# Eighteen residues around an arginine: designing an antibody against a zinc-ribbon protein

An arginine sits in the middle of this binding site, on a helix crowded with other positive charges. Its side chain is long, flat along its length and charged at its tip, so a binder can stack against it, pair with its charge, or do some of both. Both chains of the antibody reach it, which makes it a good place to begin reading the interface.

The target is a zinc-ribbon domain-containing protein from Pseudomonas protegens. Zinc ribbons are small folds that typically use cysteines to hold a zinc ion.

Target sequence: MRSNIKAMKNMARARGGDCLSKEYVDSATKLQWQCSIGHTWYAIPHSITQGRWCPECSFLAKCRNEQKRRRYL

The binder is an antibody Fv, a heavy and a light variable domain.

Starting design: VH: EVKLVESGGGLVKPGGSLKLSCAASGFTLSDYQMSWVRQTPEKRLEWVVSINIAGTEYYLDSVKGRFTVSRDNARNILYLQMTSLRSEDTAMYFCARNEQLDGGYIRGMDVWGAGTSVTVSS VL: DVLMTQTPLSLPVSLGDQASISCRSSQTVQLPGGINLLDWFLQKPGQSPKLLIYKASNRFSGVPDRFSGSGSGTDFTLKISRVEAEDLGVYYCFQRYDLQRTFGGGTKLEIK

The predicted pose of the binder on its target:
Amino acid sequence: MRSNIKAMKNMARARGGDCLSKEYVDSATKLQWQCSIGHTWYAIPHSITQGRWCPECSFLAKCRNEQKRRRYL
Amino acid sequence: EVKLVESGGGLVKPGGSLKLSCAASGFTLSDYQMSWVRQTPEKRLEWVVSINIAGTEYYLDSVKGRFTVSRDNARNILYLQMTSLRSEDTAMYFCARNEQLDGGYIRGMDVWGAGTSVTVSS
Amino acid sequence: DVLMTQTPLSLPVSLGDQASISCRSSQTVQLPGGINLLDWFLQKPGQSPKLLIYKASNRFSGVPDRFSGSGSGTDFTLKISRVEAEDLGVYYCFQRYDLQRTFGGGTKLEIK
């Protein structure tokens, strides 16, 4: 329960990305994250632990779902 | 059909080098996390290396500095360059694909090749 | 490193029996938020491994529903409700929680 930066990196790697920060301070101090396709953003560890991920990928997923609906048939 | 075909295995002396290839068909290699996994003569499975979509490489500690993963996206081939080979590197080497869905977690290794054999012996 | 211990090493069965295979990790393989990064593979004789279960309990596409995975944290189980001849082979658990990903030693499912 102590490998703070290692735990953050493991959490990000499970999503195909990484945590680019070198040091962990606490759950409310922002770290830099990277998703599987290379987008980066800053977020506190608590948000990531609660399930949030790449905001750009979330936006693109919404756009792709709308495209699927439009291609219905 | 989705398929992975490994090649390049063989017999090599300790300290030698070998480059393995994994040809992918039916999907675009650079859209997936890819891995190399080996199986020893004792049938133990060992993860060796992964490369994620962004190109970040993750190595088994015992091969770090000796093995290098790479991709040729134009040819849809994954490579494993092995150097400073040791007898404990003797294994069947498999290439495997991880599937990742939108906003989700990396899923398991869903497609495997048949493997290519590497023997490191004097 | 995360050590993965499978029991039993060999599991002789009769066709139609239920089989149960245990995998225990030396450290948690569960992320914050409850996701268990533990997969199960079957390697049939002469073949490469095939994915059966991912994230502890999710059956991969095409895997028969007689296979089920359960457990969390450090203690995981694969069950086969009615063993068929095509189920024979070696079962491996695999953790991908830690960067040094590791397999269990395998459990050979074989006919009595």
């Amino acid at each position: 329960m102590r490998s703070n930066i290692k735990a953050m990196k493991n959490m990000a790697r499970a999503r195909g990305g990484d945590c680019l920060s070198k040091e962990y301070v606490d759950s409310a101090t922002k770290l830099q994250w990277q998703c599987s396709i290379g987008h980066t953003w800053y977020a506190i560890p608590h948000s990531i632990t609660q399930g949030r991920w790449c905001p750009e990928c979330s936006f693109l997923a919404k756009c792709r779902n709308e495209q699927k609906r439009r291609r219905y048939l | 059909e989705v398929k992975l075909v490994e090649s390049g295995g063989g017999l090599v002396k300790p300290g030698g080098s070998l480059k393995l290839s994994c040809a992918a068909s039916g999907f675009t290699l650079s859209d997936y996390q890819m891995s190399w996994v080996r199986q020893t003569p004792e049938k133990r499975l060992e993860w060796v290396v992964s490369i994620n979509i962004a190109g970040t490489e993750y190595y088994l500690d015992s091969v770090k500095g000796r093995f290098t993963v790479s991709r040729d996206n134009a040819r849809n081939i994954l490579y494993l360059q092995m150097t400073s080979l040791r007898s404990e590197d003797t294994a069947m080497y498999f290439c495997a694909r991880n599937e990742q869905l939108d906003g989700g977690y990396i899923r398991g290794m869903d497609v495997w090749g048949a493997g290519t054999s590497v023997t490191v012996s004097s | 490193d995360v050590l993965m211990t499978q029991t039993p090493l060999s599991l002789p069965v009769s066709l139609g029996d239920q089989a149960s295979i245990s995998c225990r990790s030396s450290q948690t393989v569960q992320l914050p938020g409850g996701i268990n990064l533990l997969d199960w593979f079957l390697q049939k004789p002469g073949q490469s491994p095939k994915l059966l279960i991912y994230k502890a309990s999710n059956r991969f596409s095409g895997v028969p529903d007689r296979f089920s995975g359960s457990g969390s944290g450090t203690d995981f189980t694969l069950k086969i409700s009615r063993v068929e001849a095509e189920d024979l082979g070696v079962y491996y658990c695999f953790q991908r929680y830690d960067l040094q990903r590791t397999f269990g030693g395998g459990t050979k499912l074989e006919i009595k």

Residues marked H: or L: belong to the binder's heavy or light chain, and residues without a prefix belong to the target. Numbers simply count along each chain. The structures are computed, and so are the binding effects: plausible as they may be, they are predictions, and nothing here was measured.

The arginine is R13. In the starting model, H:Y58 from CDR-H2 and L:L99 from CDR-L3 both pack on it. Around it, L:D98 forms a salt bridge with K6, CDR-L1 covers M11 and A14, CDR-H3 runs along A14 to G16, and H:I53 rests on S36 and I37. Each trial below changed the best design so far.

## Trial 1: H:Y105W + L:L31F + L:L37M + L:L99E

With H:Y105W + L:L31F + L:L37M + L:L99E in place, the binder was predicted to outperform the starting design, and it became the best design so far. In CDR-L1, L:L31 had packed on M11 alone, while L:F31 also reached N10 and A14. L:M37 kept its predecessor's contact with A14, and H:W105 in CDR-H3 still covered A14 and R15. The clearest change in character was in CDR-L3, where a greasy leucine gave way to L:E99, which formed a salt bridge with R13 and a backbone H-bond to N10. Opposite charges probably suit this spot, but the four substitutions came together and cannot be ranked.

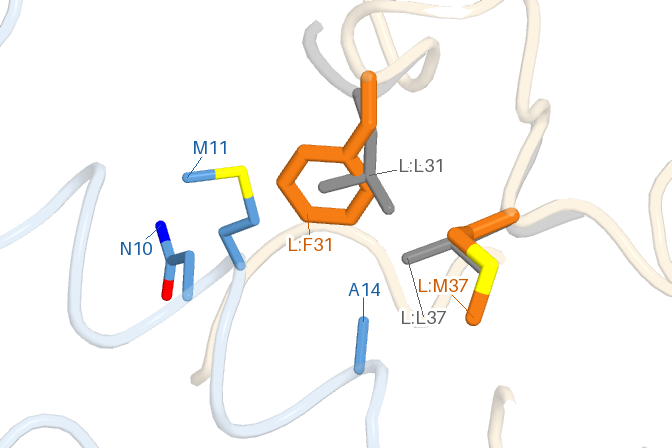
Close-up of L:L31F and L:L37M beside target residues N10, M11 and A14, with the old side chains in gray, the new ones in orange and the target in blue. Here and below, any dashes link polar atoms that lie close in one sampled model; the text goes by what most predictions agree on, which may be fewer bonds.

## Trial 2: H:G104P + L:D98T + L:R101T

In this binder, H:G104P + L:D98T + L:R101T was predicted to reduce binding severely, so the best design so far stayed in place. Before the change, L:D98 held K6 through a salt bridge and N10 through an H-bond. H:G104 and L:R101 made only slight contact, with R15 and R13 respectively. The model gave no dependable position for any of the new side chains, so there are no new contacts to read. Threonine is uncharged and cannot replace the salt bridge to K6, which may be part of the loss.

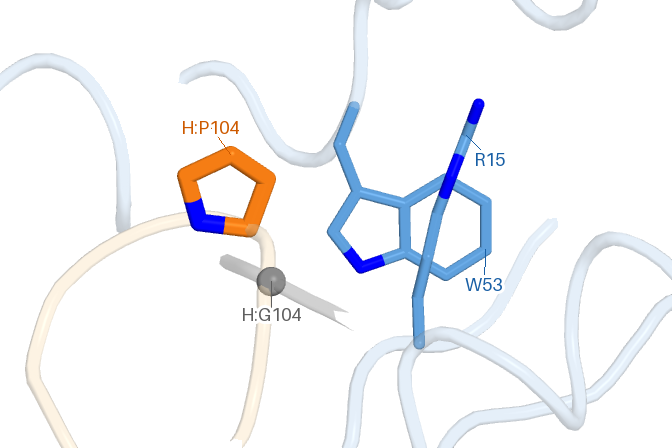
Close-up of H:G104P beside target residues R15 and W53.

## Trial 3: H:Y58R + H:W105F + L:F31Q

With H:Y58R + H:W105F + L:F31Q in place, the binder appeared in the model to underperform the best design so far, which was kept. H:Y58 had packed on R13 and made an H-bond to the backbone of G17. H:R58 found a salt bridge with D18, but it also put a second positive charge close to R13, and that repulsion may have cost more than the new bridge returned. Elsewhere, H:F105 kept R15 but not A14, and L:Q31 kept M11 but not N10 or A14. Any of the three could have contributed.

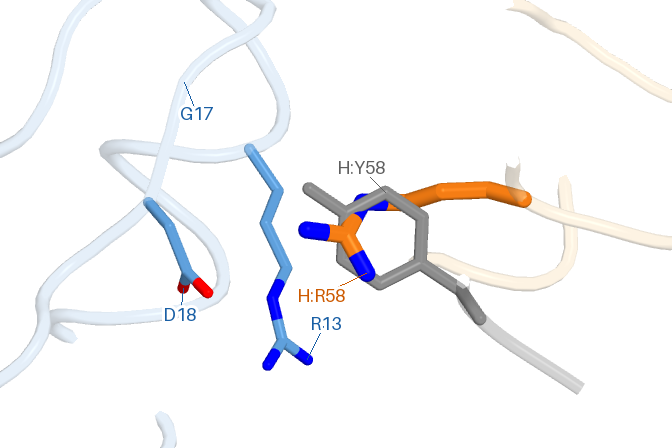
Close-up of H:Y58R beside target residues R13, G17 and D18.

## Trial 4: L:T28I

By prediction, the binder with L:T28I should bind the target about as avidly as the best design so far, so the substitution was not carried forward. Residue 28 lies in CDR-L1, and neither the threonine nor the isoleucine made a steady contact with the target. Swapping a small polar side chain for a greasy one therefore had little to act on. L:E99 now packed on R13, with no visible benefit to the predicted binding.

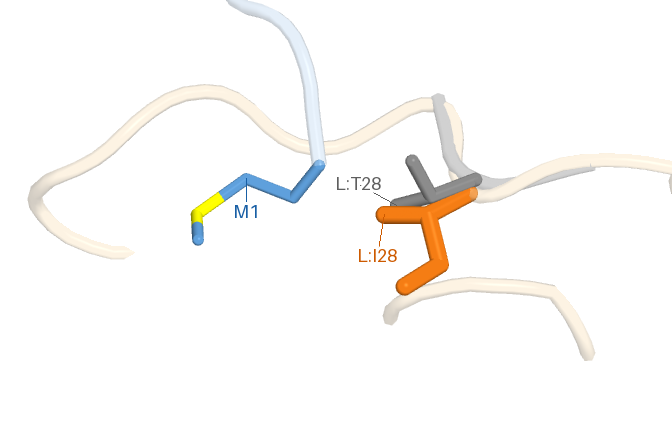
Close-up of L:T28I, with target residue M1 drawn.

## Trial 5: H:T56I + H:G103R + L:F31L

Our model suggested that H:T56I + H:G103R + L:F31L hinders recognition of the target, and the best design so far was unchanged. At H:56 in CDR-H2, both side chains only grazed D18 and Q34. At H:103 in CDR-H3, the H-bond to R15 survived because the loop's backbone makes it. L:L31 still packed on N10 and M11 but lost A14, and the H-bond between L:D98 and N10 disappeared. The arginine at H:103 added positive charge near an already basic stretch, which is one possible cost, though the trio doesn't show which member mattered.

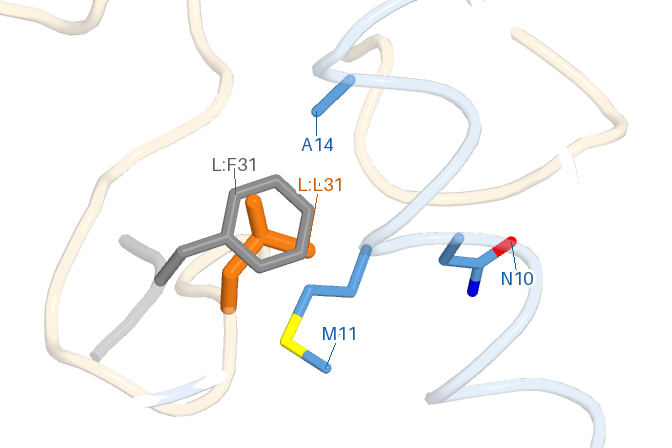
Close-up of L:F31L beside target residues N10, M11 and A14.

## Trial 6: H:Q33L + H:T56K + H:Y58D

In the H:Q33L + H:T56K + H:Y58D variant, the predicted interaction with the target was strengthened by a large margin, and this became the best design so far. In CDR-H2, H:K56 now packed on D18, which H:T56 had only grazed. H:D58 gave up the tyrosine's packing on R13 and its H-bond to G17, leaving a slight contact with R13. H:L33 in CDR-H1 stayed at the edge of G16, as the glutamine had.

Each new charge sits near an opposite one on the target, which may help. Even so, the contacts don't account for the size of the gain: L:E99 lost both its salt bridge with R13 and its H-bond to N10. The credit belongs to the trio.

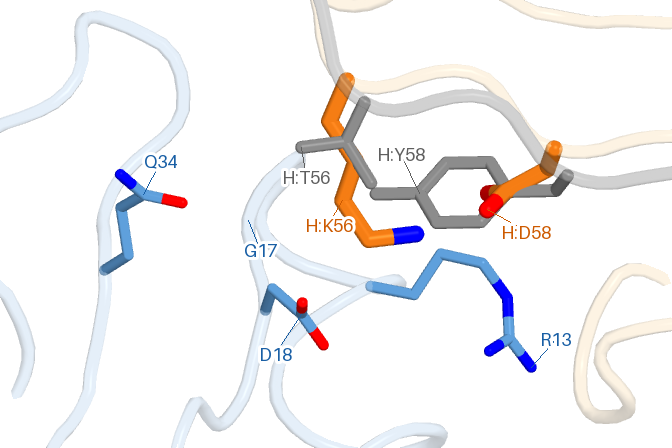
Close-up of H:Y58D and H:T56K beside target residues R13, G17, D18 and Q34.

## Trial 7: H:I53F + H:G104D + L:F31Y

With H:I53F + H:G104D + L:F31Y in place, the binder was predicted to fall far short of the best design so far, which was retained. H:I53 had been packing on S36 and I37, L:F31 on N10, M11 and A14, while H:G104 lightly touched several residues from A14 to W53. None of the replacements could be placed reliably in the model. The contacts therefore leave the drop unexplained, and the three changes can't be separated.

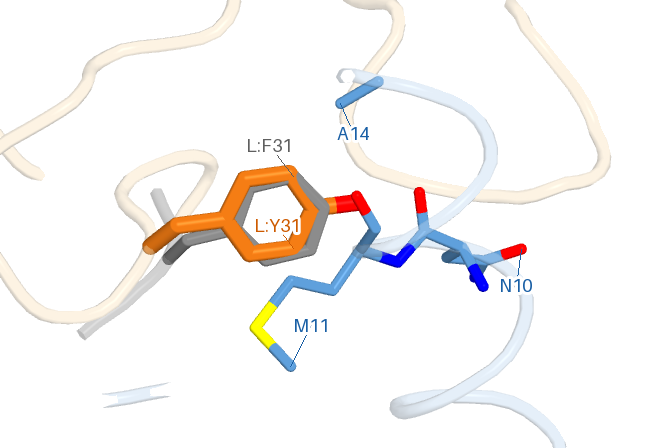
Close-up of L:F31Y beside target residues N10, M11 and A14.

## Trial 8: H:N52Q

In this binder, H:N52Q was not predicted to alter binding noticeably, and the best design so far stayed as it was. The asparagine, in CDR-H2, had used its side chain for an H-bond to the backbone of G16. The glutamine made the same kind of bond to the backbone of neighboring G17 and packed on that glycine too. H:I53 and H:A54 lost their packing on I37, while H:I106 gained some on A14. Both side chains end in the same amide group, which probably explains why one could stand in for the other.

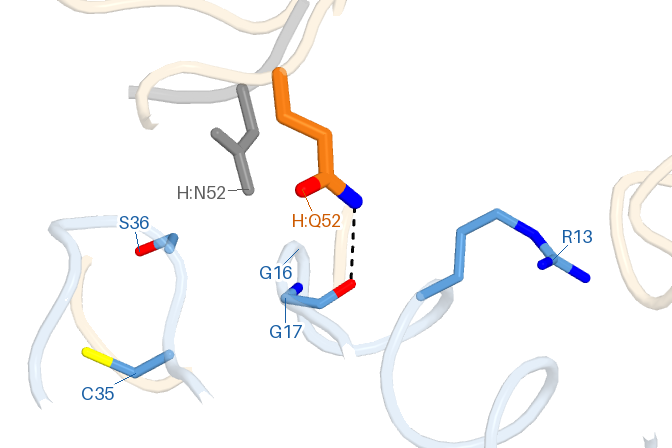
Close-up of H:N52Q beside target residues R13, G16, G17, C35 and S36.

## Trial 9: H:K56R + H:G104A + L:P32F + L:Y97Q

With H:K56R + H:G104A + L:P32F + L:Y97Q in place, the modelled binder appeared to underperform the best design so far by a wide margin, and nothing was carried forward. The residues replaced were H:K56, packed on D18; H:G104, lightly touching the A14 to G16 stretch and W53; L:P32, packed on T49; and L:Y97, whose backbone made an H-bond to R13. Arginine preserves the positive charge at H:56, so charge there was not what changed. The model could not settle the new side chains, and the contacts offer no further explanation.

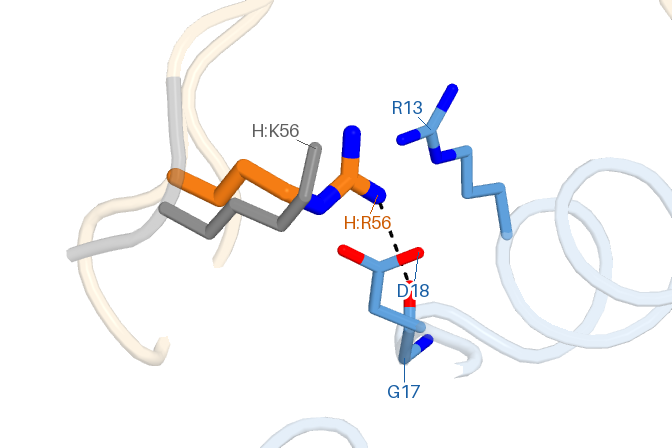
Close-up of H:K56R beside target residues R13, G17 and D18.

## Trial 10: L:E99R

The binder with L:E99R should, by prediction, bind the target less avidly than the best design so far, which was kept. This was a single change in CDR-L3, so the effect belongs to it. L:E99 had packed on R13, and L:R99 still did, but now with two positive charges close together. Repulsion between them is the likely reason for the loss. A salt bridge gained between H:K56 and D18 did not make up for it.

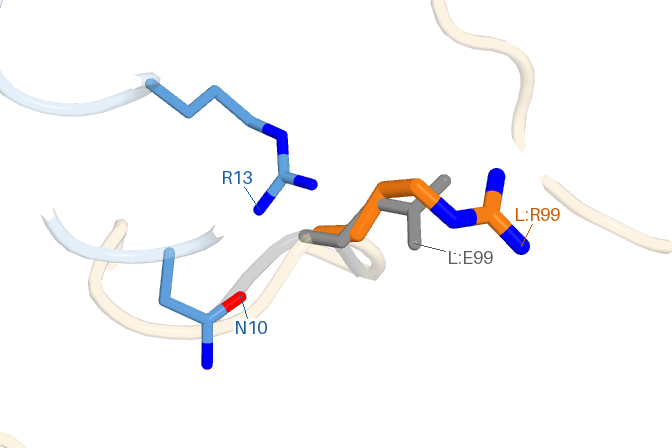
Close-up of L:E99R beside target residues N10 and R13.

## Trial 11: L:F31L

Our model suggested that L:F31L, this time on its own, enhances recognition of the target, and it gave a new best design so far. The change returned this CDR-L1 position to its starting residue. Leucine kept the packing on N10 and M11 and gave up the phenylalanine's contact with A14. Around it, L:P32 shifted from T49 to M11, and L:Y97 began packing on N10. A smaller greasy side chain may let its neighbors sit closer to the helix. In trial 5 the same substitution had arrived with two others, in a different background.

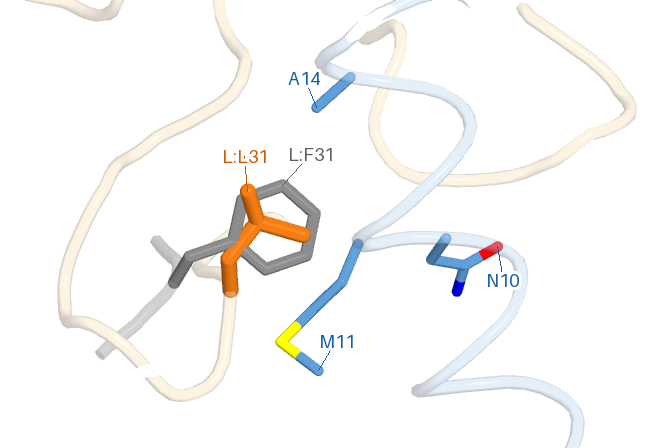
Close-up of L:F31L beside target residues N10, M11 and A14.

## Trial 12: H:A54W + H:G103H + H:G104Y + H:I106Q

In the H:A54W + H:G103H + H:G104Y + H:I106Q variant, the predicted interaction with the target was greatly weakened, and the best design so far held. H:A54 had shared a backbone-to-backbone H-bond with S36 and packed on I37. H:G103 made a backbone H-bond to R15, and H:I106 bonded to A14 through its backbone while covering A14, R15 and G16. The substitutions put larger side chains at three tight positions and a polar one in place of the isoleucine. Bulk is a plausible problem, but the model gave no reliable placement to confirm it.

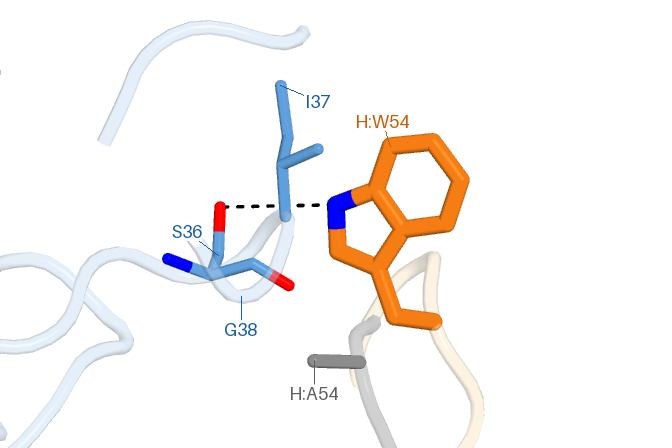
Close-up of H:A54W beside target residues S36, I37 and G38.

## Trial 13: H:I53W

With H:I53W in place, the binder was predicted to underperform the best design so far, which was unchanged. Here the CDR-H2 position was tested alone. H:I53 had packed on both S36 and I37 and shared a backbone-to-backbone H-bond with S36. H:W53 kept only the packing on S36. The larger ring system probably fits this spot less well than the compact isoleucine.

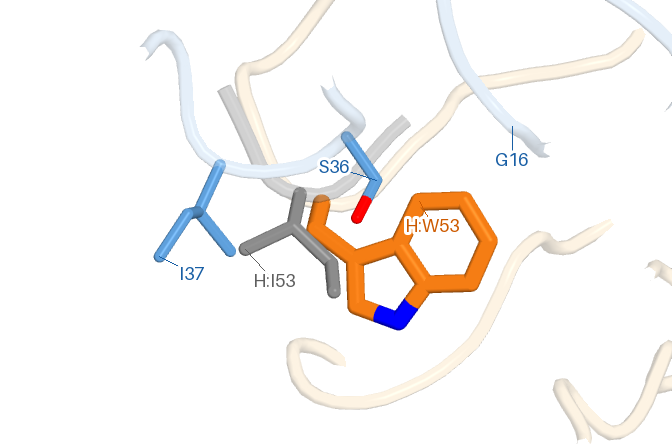
Close-up of H:I53W beside target residues G16, S36 and I37.

## Trial 14: H:L33R + H:I53L + L:Y97P

In this binder, H:L33R + H:I53L + L:Y97P was predicted to reduce binding drastically, and none of it was carried forward. Yet the local contacts looked healthy. H:R33 gained an H-bond to the backbone of G16, H:L53 kept every contact of the isoleucine, and L:P97 kept both the packing on N10 and the backbone H-bond to R13. The losses were nearby in CDR-H3, where H:Q100 lost its H-bond to the backbone of R15 and H:I106 its packing there. Those seem too modest to explain so large a drop.

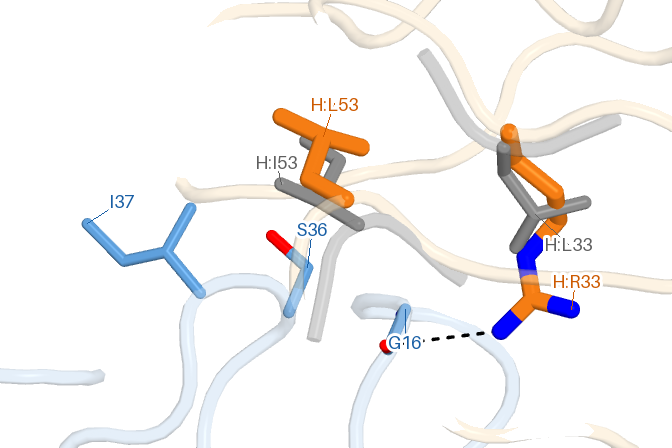
Close-up of H:I53L and H:L33R beside target residues G16, S36 and I37.

## Trial 15: L:P32Q

With L:P32Q in place, the binder appeared in the model to match the best design so far, which stayed as it was. L:P32 had packed on M11 from CDR-L1. L:Q32 made only slight contact with A7, M8, M11 and T49, while L:E99 picked up packing on R13. The proline's contact was probably a minor one, since a polar side chain could replace it at little predicted cost.

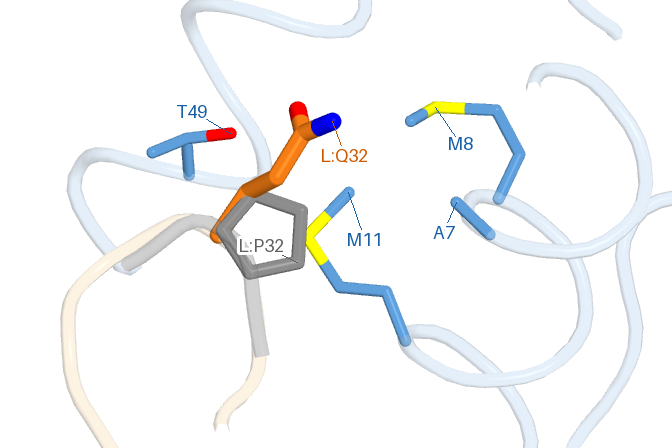
Close-up of L:P32Q beside target residues A7, M8, M11 and T49.

## Trial 16: H:G103W + H:I106T + L:M37W + L:Y97Q

The binder with H:G103W + H:I106T + L:M37W + L:Y97Q should, by prediction, bind the target far less avidly than the best design so far, which was retained. H:W103 packed on S58 and A61 but lost the glycine's backbone H-bond to R15. H:T106 only skimmed residues that the isoleucine had covered, and its backbone bond to A14 was gone. L:Q97 likewise lost the tyrosine's packing on N10 and its H-bond to R13. L:W37 still packed on A14. Threonine's smaller, more polar side chain may explain the thinner cover at H:106, but the blame is shared.

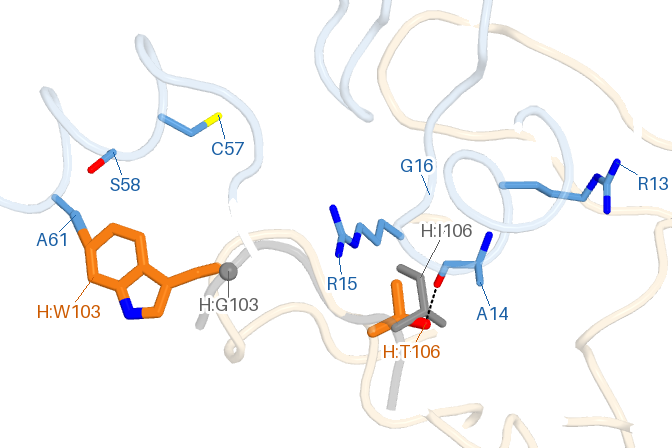
Close-up of H:I106T and H:G103W beside target residues R13, A14, R15, G16, C57, S58 and A61.

## Trial 17: H:G104E + H:W105Q + L:Y97L

Our model suggested that H:G104E + H:W105Q + L:Y97L strongly hinders recognition of the target, so the best design so far remained. On paper, little was lost. H:Q105 still packed on A14 and R15, L:L97 kept the tyrosine's contacts with N10 and R13, and H:E104 lightly touched R15. The one listed loss was the backbone bond between H:I53 and S36. Glutamine and leucine both lack the aromatic rings they replaced, which may matter, but the contacts don't explain a fall of this size.

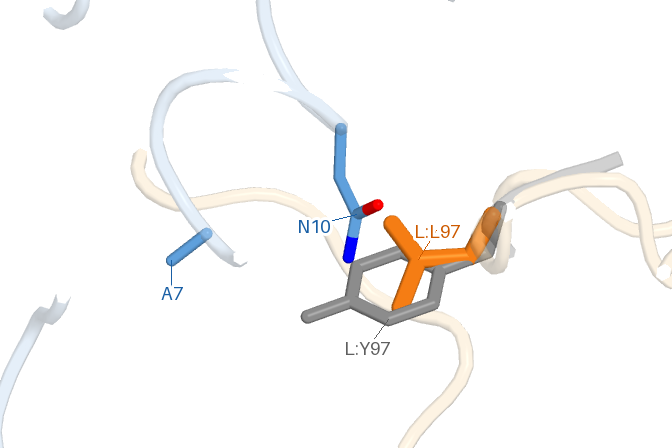
Close-up of L:Y97L beside target residues A7 and N10.

## Trial 18: H:A54T + L:Y97F + L:D98T

In the H:A54T + L:Y97F + L:D98T variant, the predicted interaction with the target was weakened by a large margin, and the best design so far was kept. L:T98 lost the salt bridge with K6, as an uncharged residue must. H:T54 still packed on I37 but no longer shared a backbone H-bond with S36, and L:F97 kept its backbone bond to R13 without the packing on N10. The missing charge pair is a reasonable suspect, though not an isolated one.

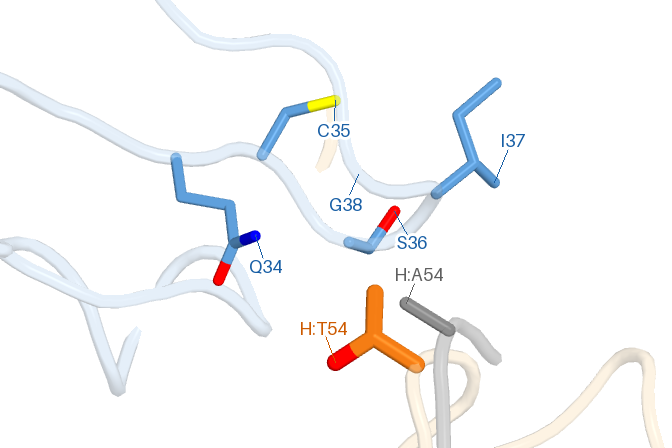
Close-up of H:A54T beside target residues Q34, C35, S36, I37 and G38.

## The design that came out on top

The best design overall was the one from trial 11, predicted to bind far better than the start. It differs from the starting design by H:Q33L, H:T56K, H:Y58D, H:Y105W, L:L37M and L:L99E, with L:31 back to leucine.

Final design: VH: EVKLVESGGGLVKPGGSLKLSCAASGFTLSDYLMSWVRQTPEKRLEWVVSINIAGKEDYLDSVKGRFTVSRDNARNILYLQMTSLRSEDTAMYFCARNEQLDGGWIRGMDVWGAGTSVTVSS VL: DVLMTQTPLSLPVSLGDQASISCRSSQTVQLPGGINMLDWFLQKPGQSPKLLIYKASNRFSGVPDRFSGSGSGTDFTLKISRVEAEDLGVYYCFQRYDEQRTFGGGTKLEIK

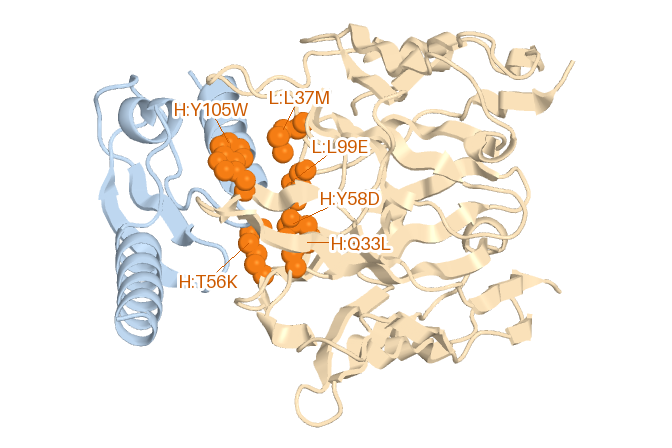
The whole final complex, with the target in pale blue, the binder in pale orange and the side chains that differ from the start as orange spheres.

## What this target wants from a binder

The predictions favor a binder that respects the target's charge. L:99 gave the cleanest lesson: glutamate was favored over arginine beside R13. L:98 should probably stay aspartate to pair with K6, since both trials that replaced it with threonine fell far behind, though always with other changes. In CDR-H2, lysine at H:56 near D18 and aspartate at H:58 near R13 arrived in the most successful trio, so they are best kept together with H:L33. Extra positive charge near R13 is a risk, although L:R101 sits there in the final design.

The greasy contacts favor fit over bulk. Leucine at L:31 beat phenylalanine when tested alone, and isoleucine at H:53 beat tryptophan against S36 and I37. Isoleucine at H:106, tryptophan at H:105 and methionine at L:37 belong to the final design, but their alternatives were only tried in groups.

Small residues at H:54, H:103 and H:104 look worth keeping, as does tyrosine at L:97. Every trial that changed them was predicted to do worse, though never with one of them changed alone. There is freedom elsewhere: H:52 accepted asparagine or glutamine, L:32 proline or glutamine, and L:28 threonine or isoleucine, all with little predicted effect.